# A minibinder against Microbacterium immunity protein 8

The binder covered a patch of strands and acidic loops on immunity protein 8 of a polymorphic toxin system, from an unclassified Microbacterium. The strands offered tyrosine rings to lie against, and the loops offered carboxylates to pair with. The structures were computed, not measured, and so was every verdict on whether a mutation strengthened, weakened or preserved binding.

Target sequence, possibly a single domain of the protein: MKLDSGVITAELRYIYSTDIDVDTYRSPTPDDDGQWIRLIVGPKDALGEESLDVLVCTSHWLAREIRDNGPRLVRHTLLMPEFDIHTAEAILRREVEKATGETWEDVAQSLVQTGYWEFDSYRP

Starting binder, 80 residues: MREAVERGFRELEREVRAIPEDDPKAFYKALYLAVQFLKANGLGDIAEEFKEEHRRNPRGERDRYELLRRVRERVRRYLQ

Folding the sequences together gives this model.
């Protein structure tokens, strides 16, 4: 007999990037790196997927980015002391899996705080 | 130049075809490889076109072989 909570929980299925192979990437400059990471998420134990974009970077990278390209509003960013894609994935998984609700739509709405939604016209 | 780019593209094709068929990240790995090929051959602006297109429409084409066709055609137009 299984216990059924009746609550939908978000699951991080996997991450990927167009600029690095997240499975093998080791930053050549761990204290000065930044990568856009796409998260594929969906309801735990059910079909369906959607995506979120998150910037994963270090303080040195962000400072250089602002110096070179000017001021920016900072949203949906995982700031790390050293870039480590595996540590980043673990942190993002934990944050995604905190999102719960009665429907997937409710859960997806709460995930807006974590990253840019794949159909979100506001992302850079 | 043109010949070197064509050799690079054939290598890209081999790498993309080697990705396991059941890999749920197959298209994304292919896209990563295509971007690296373009950058390595001085075609970084074209690489940015493919990255931006995917970013804006991630549920569009996700066929690794169609990606290869599109990259080949785009590079061919540039070299003309």
């Amino acid at each position: 007999m299984k216990l059924d909570s009746g609550v939908i929980t978000a699951e991080l299925r996997y991450i990927y990037s167009t600029d690095i192979d997240v499975d093998t990437y080791r930053s050549p400059t761990p204290d000065d790196d930044g990568q856009w990471i796409r998260l594929i998420v969906g309801p735990k134990d059910a079909l369906g997927e959607e995506s979120l974009d998150v910037l994963v970077c270090t303080s040195h990278w962000l400072a250089r980015e602002i110096r070179d390209n000017g001021p920016r509003l900072v949203r949906h960013t995982l700031l790390m002391p050293e870039f480590d894609i595996h540590t980043a994935e673990a942190i993002l998984r934990r944050e995604v899996e905190k999102a719960t609700g009665e429907t997937w739509e409710d859960v997806a709405q709460s995930l807006v705080q974590t990253g840019y939604w794949e159909f979100d016209s506001y992302r850079p | 130049m043109r010949e070197a780019v064509e050799r690079g593209f054939r290598e890209l094709e081999r790498e993309v075809r080697a990705i396991p068929e059941d890999d749920p990240k197959a298209f994304y790995k292919a896209l990563y490889l295509a971007v690296q090929f373009l950058k390595a051959n001085g075609l970084g602006d074209i690489a940015e076109e493919f990255k931006e297109e995917h970013r804006r429409n991630p549920r569009g084409e996700r066929d690794r072989y169609e990606l290869l066709r599109r990259v080949r055609e785009r590079v061919r137009r540039y070299l003309q």

The binder's second helix lay along target Tyr14, Tyr16 and the loop from Ser17 to Asp23. Its third helix reached the same region, and the following loop met target Glu49 and Glu118. Each candidate was made from, and compared with, the working design, the best one up to that point.

## Helix 2 and the target's tyrosines

The first candidate combined Lys25→Trp and Lys39→Asn in helix 2 with Pro58→Glu in the loop, and was predicted to bind far less tightly than the working design. Lys25 had rested on target Tyr14 and paired with Asp23, Lys39 had paired with target Asp19, and Pro58 had leaned on target Glu118. No reliable complex emerged. Removing positive charges and adding a negative one plausibly suited this acidic surface poorly.

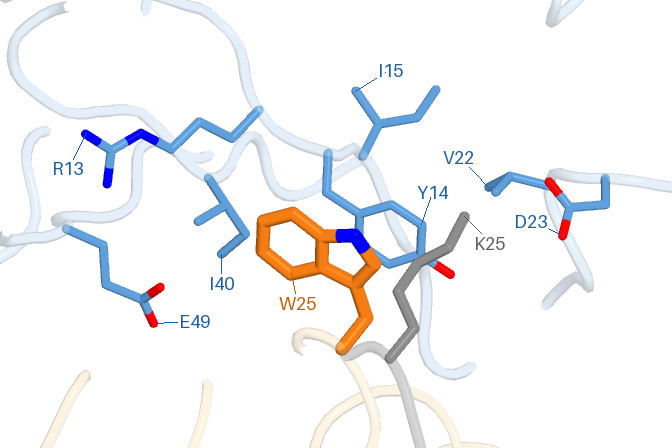
Lys25→Trp near target Tyr14 and Asp23, with the old side chain gray, the new one orange and target residues blue. The close-ups each come from a single predicted structure, whose polar contacts are dashed; a bond that most other predictions lack is treated as absent in the text.

With Tyr28→Phe in helix 2, the binder was predicted to grip about as tightly as before. Either ring lay against target Tyr14 and Tyr16, which suggested that the hydroxyl added little. The working design was unchanged.

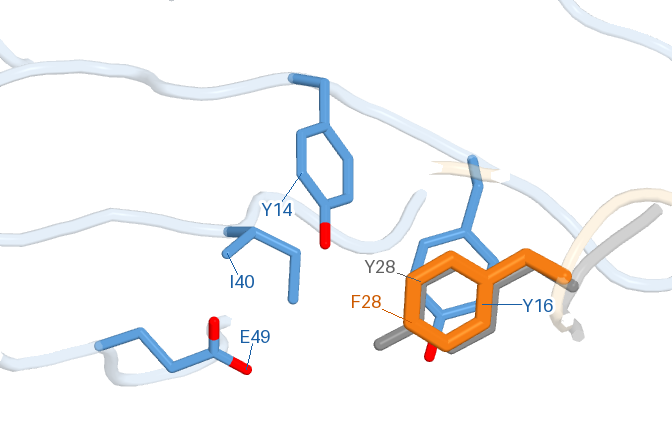
Tyr28→Phe beside target Tyr14 and Tyr16.

There was reason to expect that Lys25→Ala and Lys39→Met, together with Arg55→Lys in helix 3, made binding much weaker. The model could not place this candidate with confidence. Neither replacement in helix 2 could form a salt bridge to the target's aspartates, while position 55 stayed positive, as it had been, next to target Arg123.

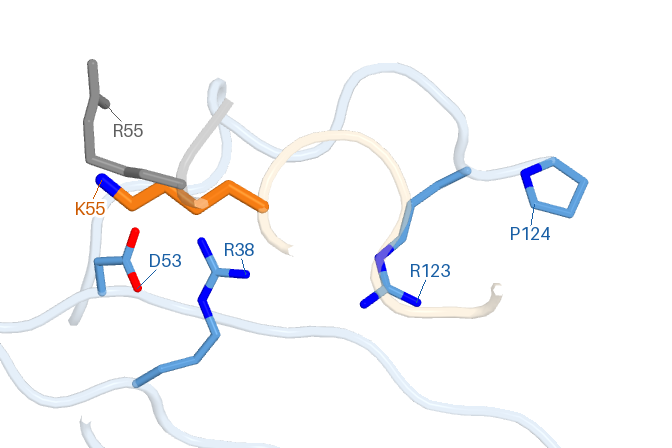
Arg55→Lys near target Arg38 and Arg123.

For Tyr28→Leu, Leu31→Asn and Arg55→Met, modelled engagement with the target faded sharply, leaving no dependable pose. Methionine removed the like charge near target Arg123. However, the candidate also gave up the ring at 28 and put a polar amide where Leu31, in helix 2, had covered target Thr18. Those losses may have outweighed any relief.

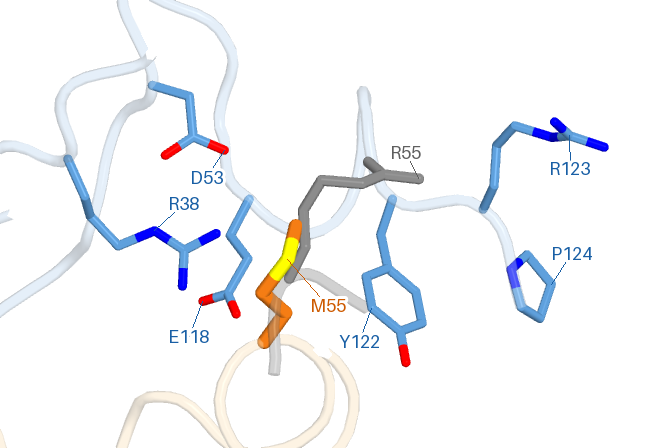
Arg55→Met near target Arg38 and Arg123.

## Helix 3, the following loop and target Glu49

With Arg55→Gly and the loop mutations Arg59→Pro and Arg62→Lys, predicted binding went down. Arg59 had hydrogen-bonded to the backbone of target Glu49 and paired with Glu118, whereas proline made no lasting contact. Lys62 preserved the salt bridge to target Glu49, and the Gly55 backbone bonded to target Arg38.

The binder also shifted. Its Tyr32 and Gln36 picked up target Thr18, but His54 lost its hydrogen bond and packing with target Tyr16. The losses at 54 and 59 probably outweighed the gains.

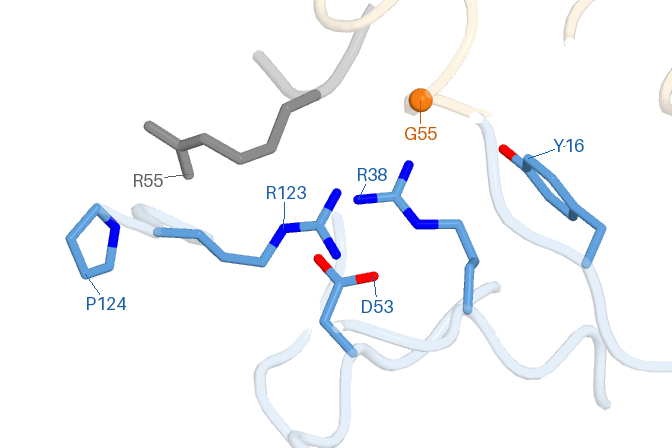
Arg55→Gly near target Tyr16, Arg38 and Arg123.

The candidate carrying Tyr28→Phe, Arg55→Asp and Arg59→His was predicted to bind more tightly than the working design. Asp55 formed a salt bridge with target Arg38, where arginine had faced a like charge. His59 lay against target Glu49, Glu50 and Ser51, hydrogen-bonding to Glu49, Glu118 and the Ser51 backbone. Binder Arg62 also gained a hydrogen bond to target Tyr14.

Phe28 kept its ring contacts and had been neutral alone, so the gain probably came from 55, 59 or both. All three mutations entered the working design.

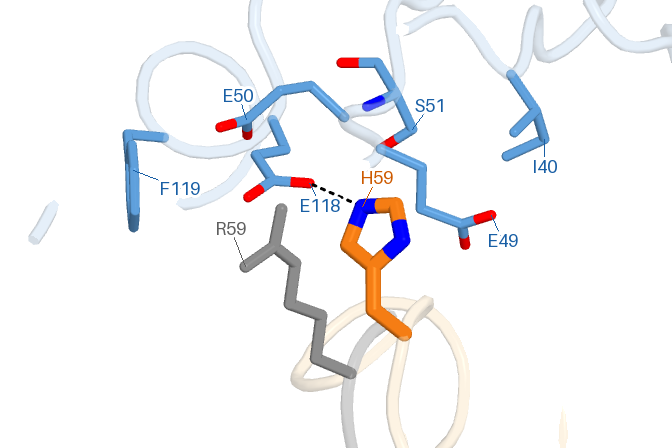
Arg59→His among target Glu49, Glu50, Ser51 and Glu118.

## Around target Thr18 and Asp19

Once Leu31→Ala, Tyr32→Trp and Lys51→Trp were made, the binder was expected to grip far more loosely. In helix 2, Leu31 had covered target Thr18, and Tyr32 had lain along target Asp19, Ile20 and Asp21. From helix 3, Lys51 had touched Thr18 and paired with Asp19. No credible pose was found, perhaps because the lost charge and altered bulk spoiled the fit around this loop.

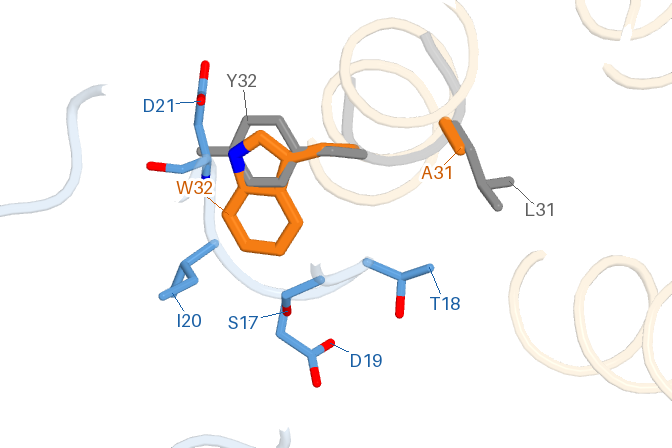
Tyr32→Trp and Leu31→Ala, laid onto the earlier design's pose, beside target Thr18 to Asp21.

There was reason to expect much weaker binding from Lys25→Tyr, Leu31→Phe and Lys51→Leu. The candidate's placement was uncertain. Its new side chains could in principle cover target Tyr14 and Thr18, but none could replace the lysines' charge pairing with Asp23 and Asp19.

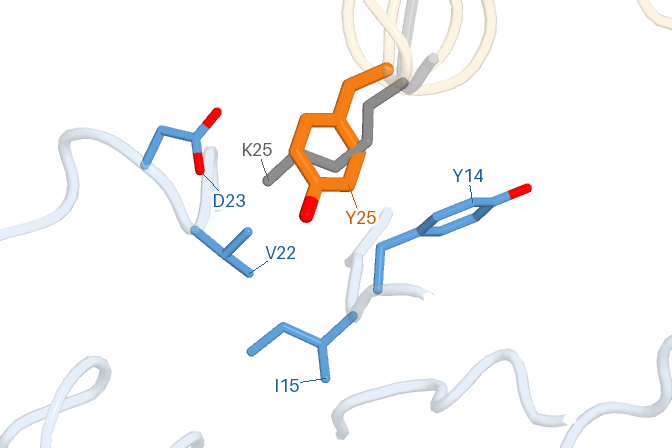
Lys25→Tyr, laid onto the earlier design's pose, near target Tyr14 and Asp23.

With Tyr32→Trp, Gln36→Asn and Lys51→Arg, predicted engagement fell steeply, and no trustworthy complex was obtained. Gln36, in helix 2, had only grazed target Thr18 and Asp19. Arginine kept the charge at 51, so shape may have mattered, whether of its broader tip, the larger ring at 32 or the shorter amide at 36.

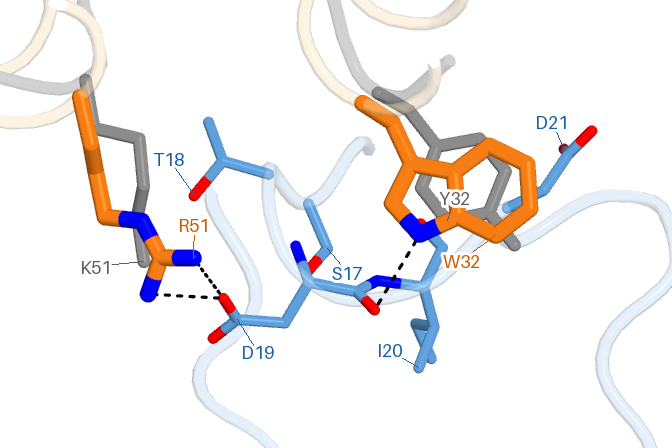
Tyr32→Trp and Lys51→Arg beside target Thr18 to Asp21.

For Lys39→Glu, Lys51→Thr and His54→Asn, computed binding dropped a long way, and the pose was unresolved. Target Asp19 lost its lysine partners and was offered a carboxylate that would tend to repel it. Helix 3 also lost the histidine ring that had lain against target Tyr16.

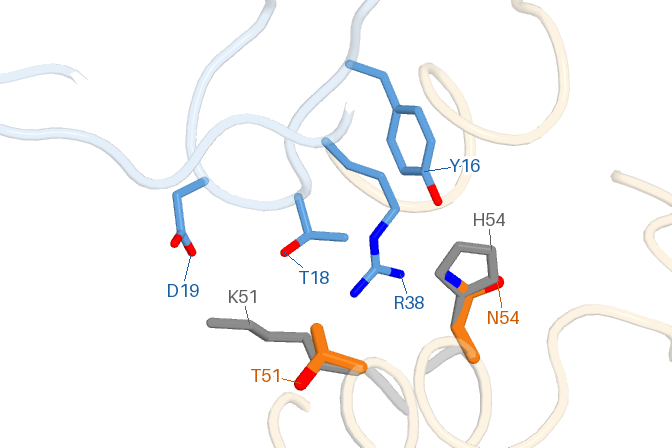
His54→Asn and Lys51→Thr, laid onto the earlier design's pose, near target Tyr16, Thr18 and Asp19.

The candidate with Val35→Ile, Lys39→Met and Arg62→Phe was expected to bind much less tightly than the working design. Val35, in helix 2, had just brushed target Thr18. The other mutations removed the charges that paired with target Asp19 and Glu49, along with Arg62's means of hydrogen-bonding to Tyr14. That could explain why the model settled on no clear pose.

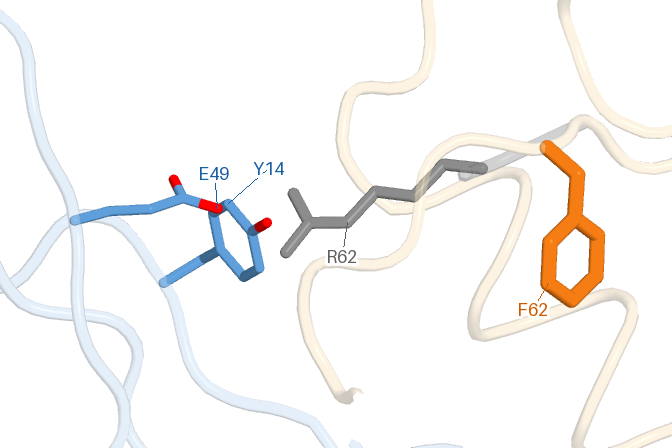
Arg62→Phe near target Tyr14 and Glu49.

## The rim and the residues behind it

Once Ile19→Leu was made, in the binder loop before helix 2, the predicted grip tightened. Neither side chain held a steady contact with the target. Elsewhere, binder Pro24 settled on target Tyr14, Lys29 gained a salt bridge with target Asp21, and Tyr32 reached target Thr18. The mutation may have adjusted how helix 2 sat, and it was carried forward.

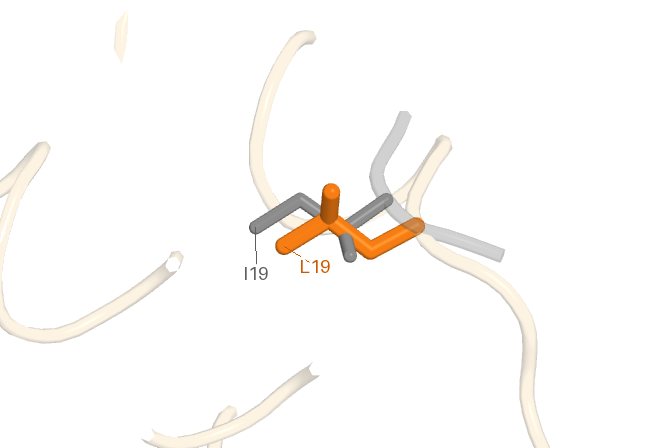
Ile19→Leu, with no target residue close enough to draw.

There was reason to expect that Asp45→Glu, in helix 3, made binding neither stronger nor weaker. It lengthened an acidic side chain that stayed clear of the target in both forms. The working design kept Asp45.

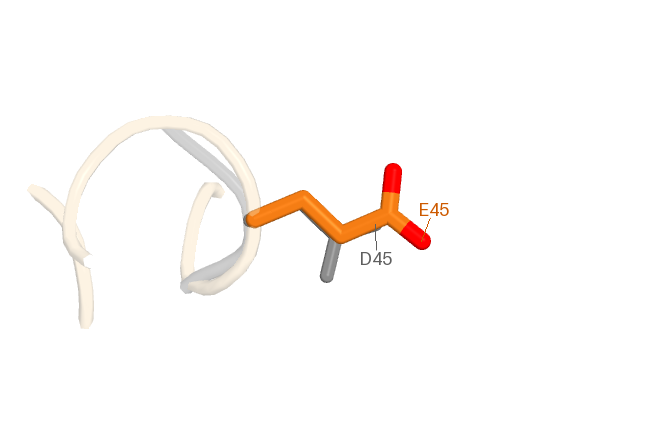
Asp45→Glu, with no target residue close enough to draw.

With Pro24→Gln, Lys25→Leu and Lys51→Met, modelled engagement faded greatly, and no convincing pose remained. Pro24 and Lys25, at the start of helix 2, had both rested on target Tyr14. Leucine and methionine resemble lysine's hydrocarbon stem but lack its charge, so losing the pairing with target Asp23 and Asp19 was a plausible cause.

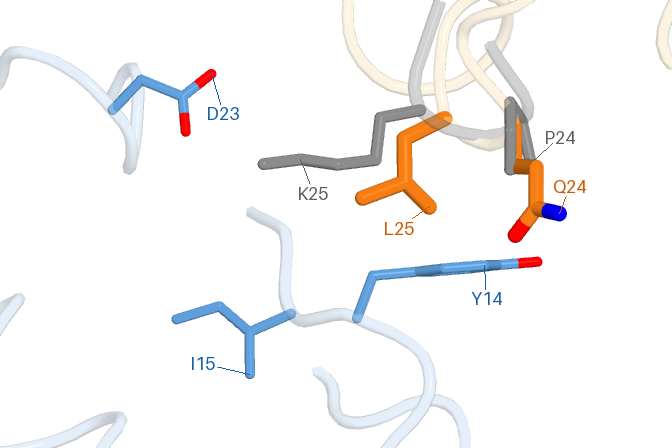
Lys25→Leu and Pro24→Gln, laid onto the earlier design's pose, near target Tyr14 and Asp23.

For Ala26→Ser in helix 2, Phe50→Leu in helix 3 and Glu61→Asp in the loop, predicted binding went up. None of these positions touched the target steadily before or after, so the contacts did not explain the gain. All three mutations joined the working design.

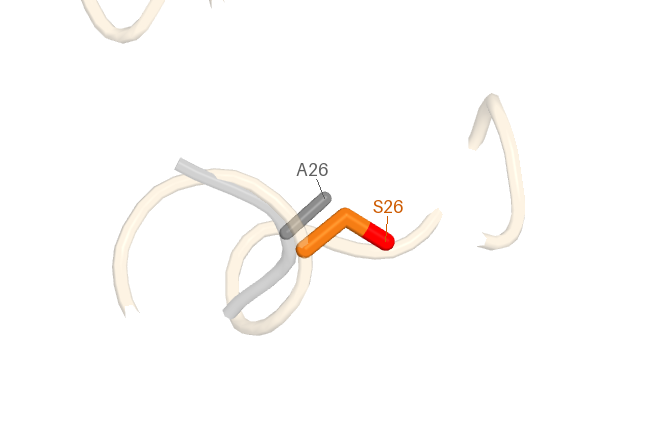
Ala26→Ser, with no target residue close enough to draw.

## Helix 2 from target Tyr14 to Asp23

The candidate combining Phe28→Leu, Gln36→Met and Lys51→Glu was predicted to bind far less tightly than the working design. It could not be positioned reliably. Leucine removed the ring against the target's tyrosines, and methionine could not make the hydrogen bond that Gln36 by then gave to the backbone of target Thr18. Glutamate also reversed the charge facing target Asp19.

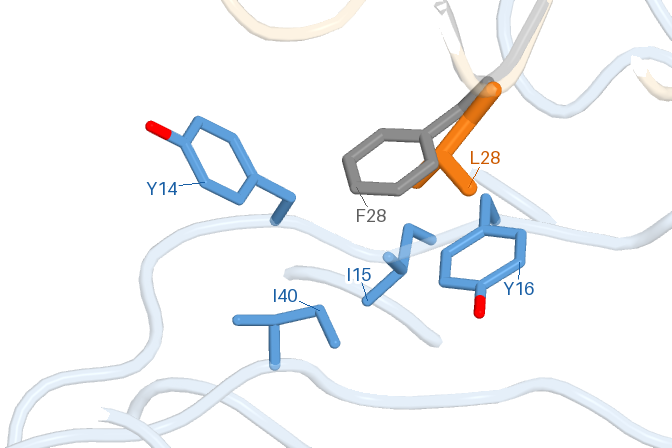
Phe28→Leu, laid onto the earlier design's pose, beside target Tyr14 and Tyr16.

With Lys29→Ala in helix 2, the binder was expected to grip more loosely. Lys29 had lain against target Asp21 and formed salt bridges with Asp21 and Asp23, whereas alanine made no lasting contact. Because this mutation came alone, it gave direct support for a long, positive side chain here. Lys29 stayed.

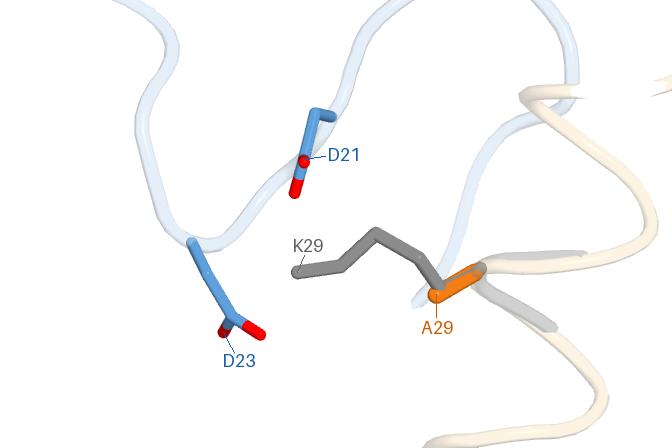
Lys29→Ala near target Asp21 and Asp23.

## What the target wants from a binder

The best design carried Ile19→Leu, Ala26→Ser, Tyr28→Phe, Phe50→Leu, Arg55→Asp, Arg59→His and Glu61→Asp. It had a confidently modelled interface and was predicted to bind far better than the starting design.

Final binder: MREAVERGFRELEREVRALPEDDPKSFFKALYLAVQFLKANGLGDIAEELKEEHDRNPHGDRDRYELLRRVRERVRRYLQ

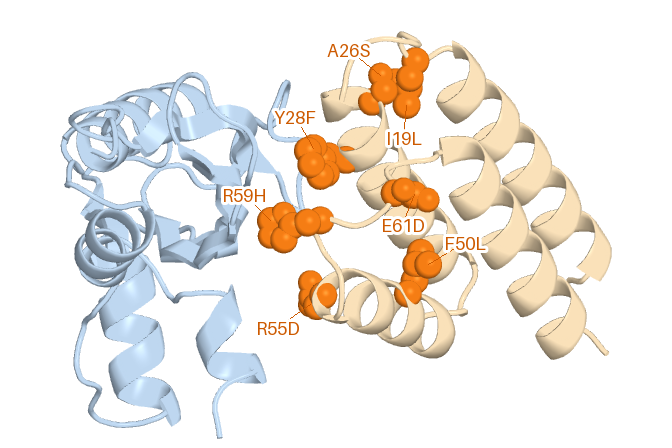
The final complex, with the target pale blue, the binder pale orange and side chains that differ from the start as orange spheres.

The predictions favored positive charge facing the target's acidic loops: binder Lys29 at Asp21 and Asp23, Lys39 and Lys51 at Asp19, and Arg62 at Glu49. Only Lys29 was tested alone. Near the target's basic Arg38 they favored an acid, Asp55, which arrived together with His59, a ring able to pack and hydrogen-bond along target Glu49 to Ser51.

The favored design covered target Tyr14 with Pro24, the stem of Lys25 and an aromatic ring at 28, where Phe and Tyr served about equally. That ring and His54 also met target Tyr16. Binder Leu31, Tyr32 and Val35 supplied nonpolar surface around target Thr18, while Gln36 bonded to its backbone. Conservative changes away from the interface sometimes helped too.

The predictions argued against stripping or reversing the positive charges facing the acidic loops, and against reshaping several residues around target Thr18 at once. Every candidate that replaced binder Lys25, Leu31, Lys39 or Lys51 fared far worse, although always in company with other mutations.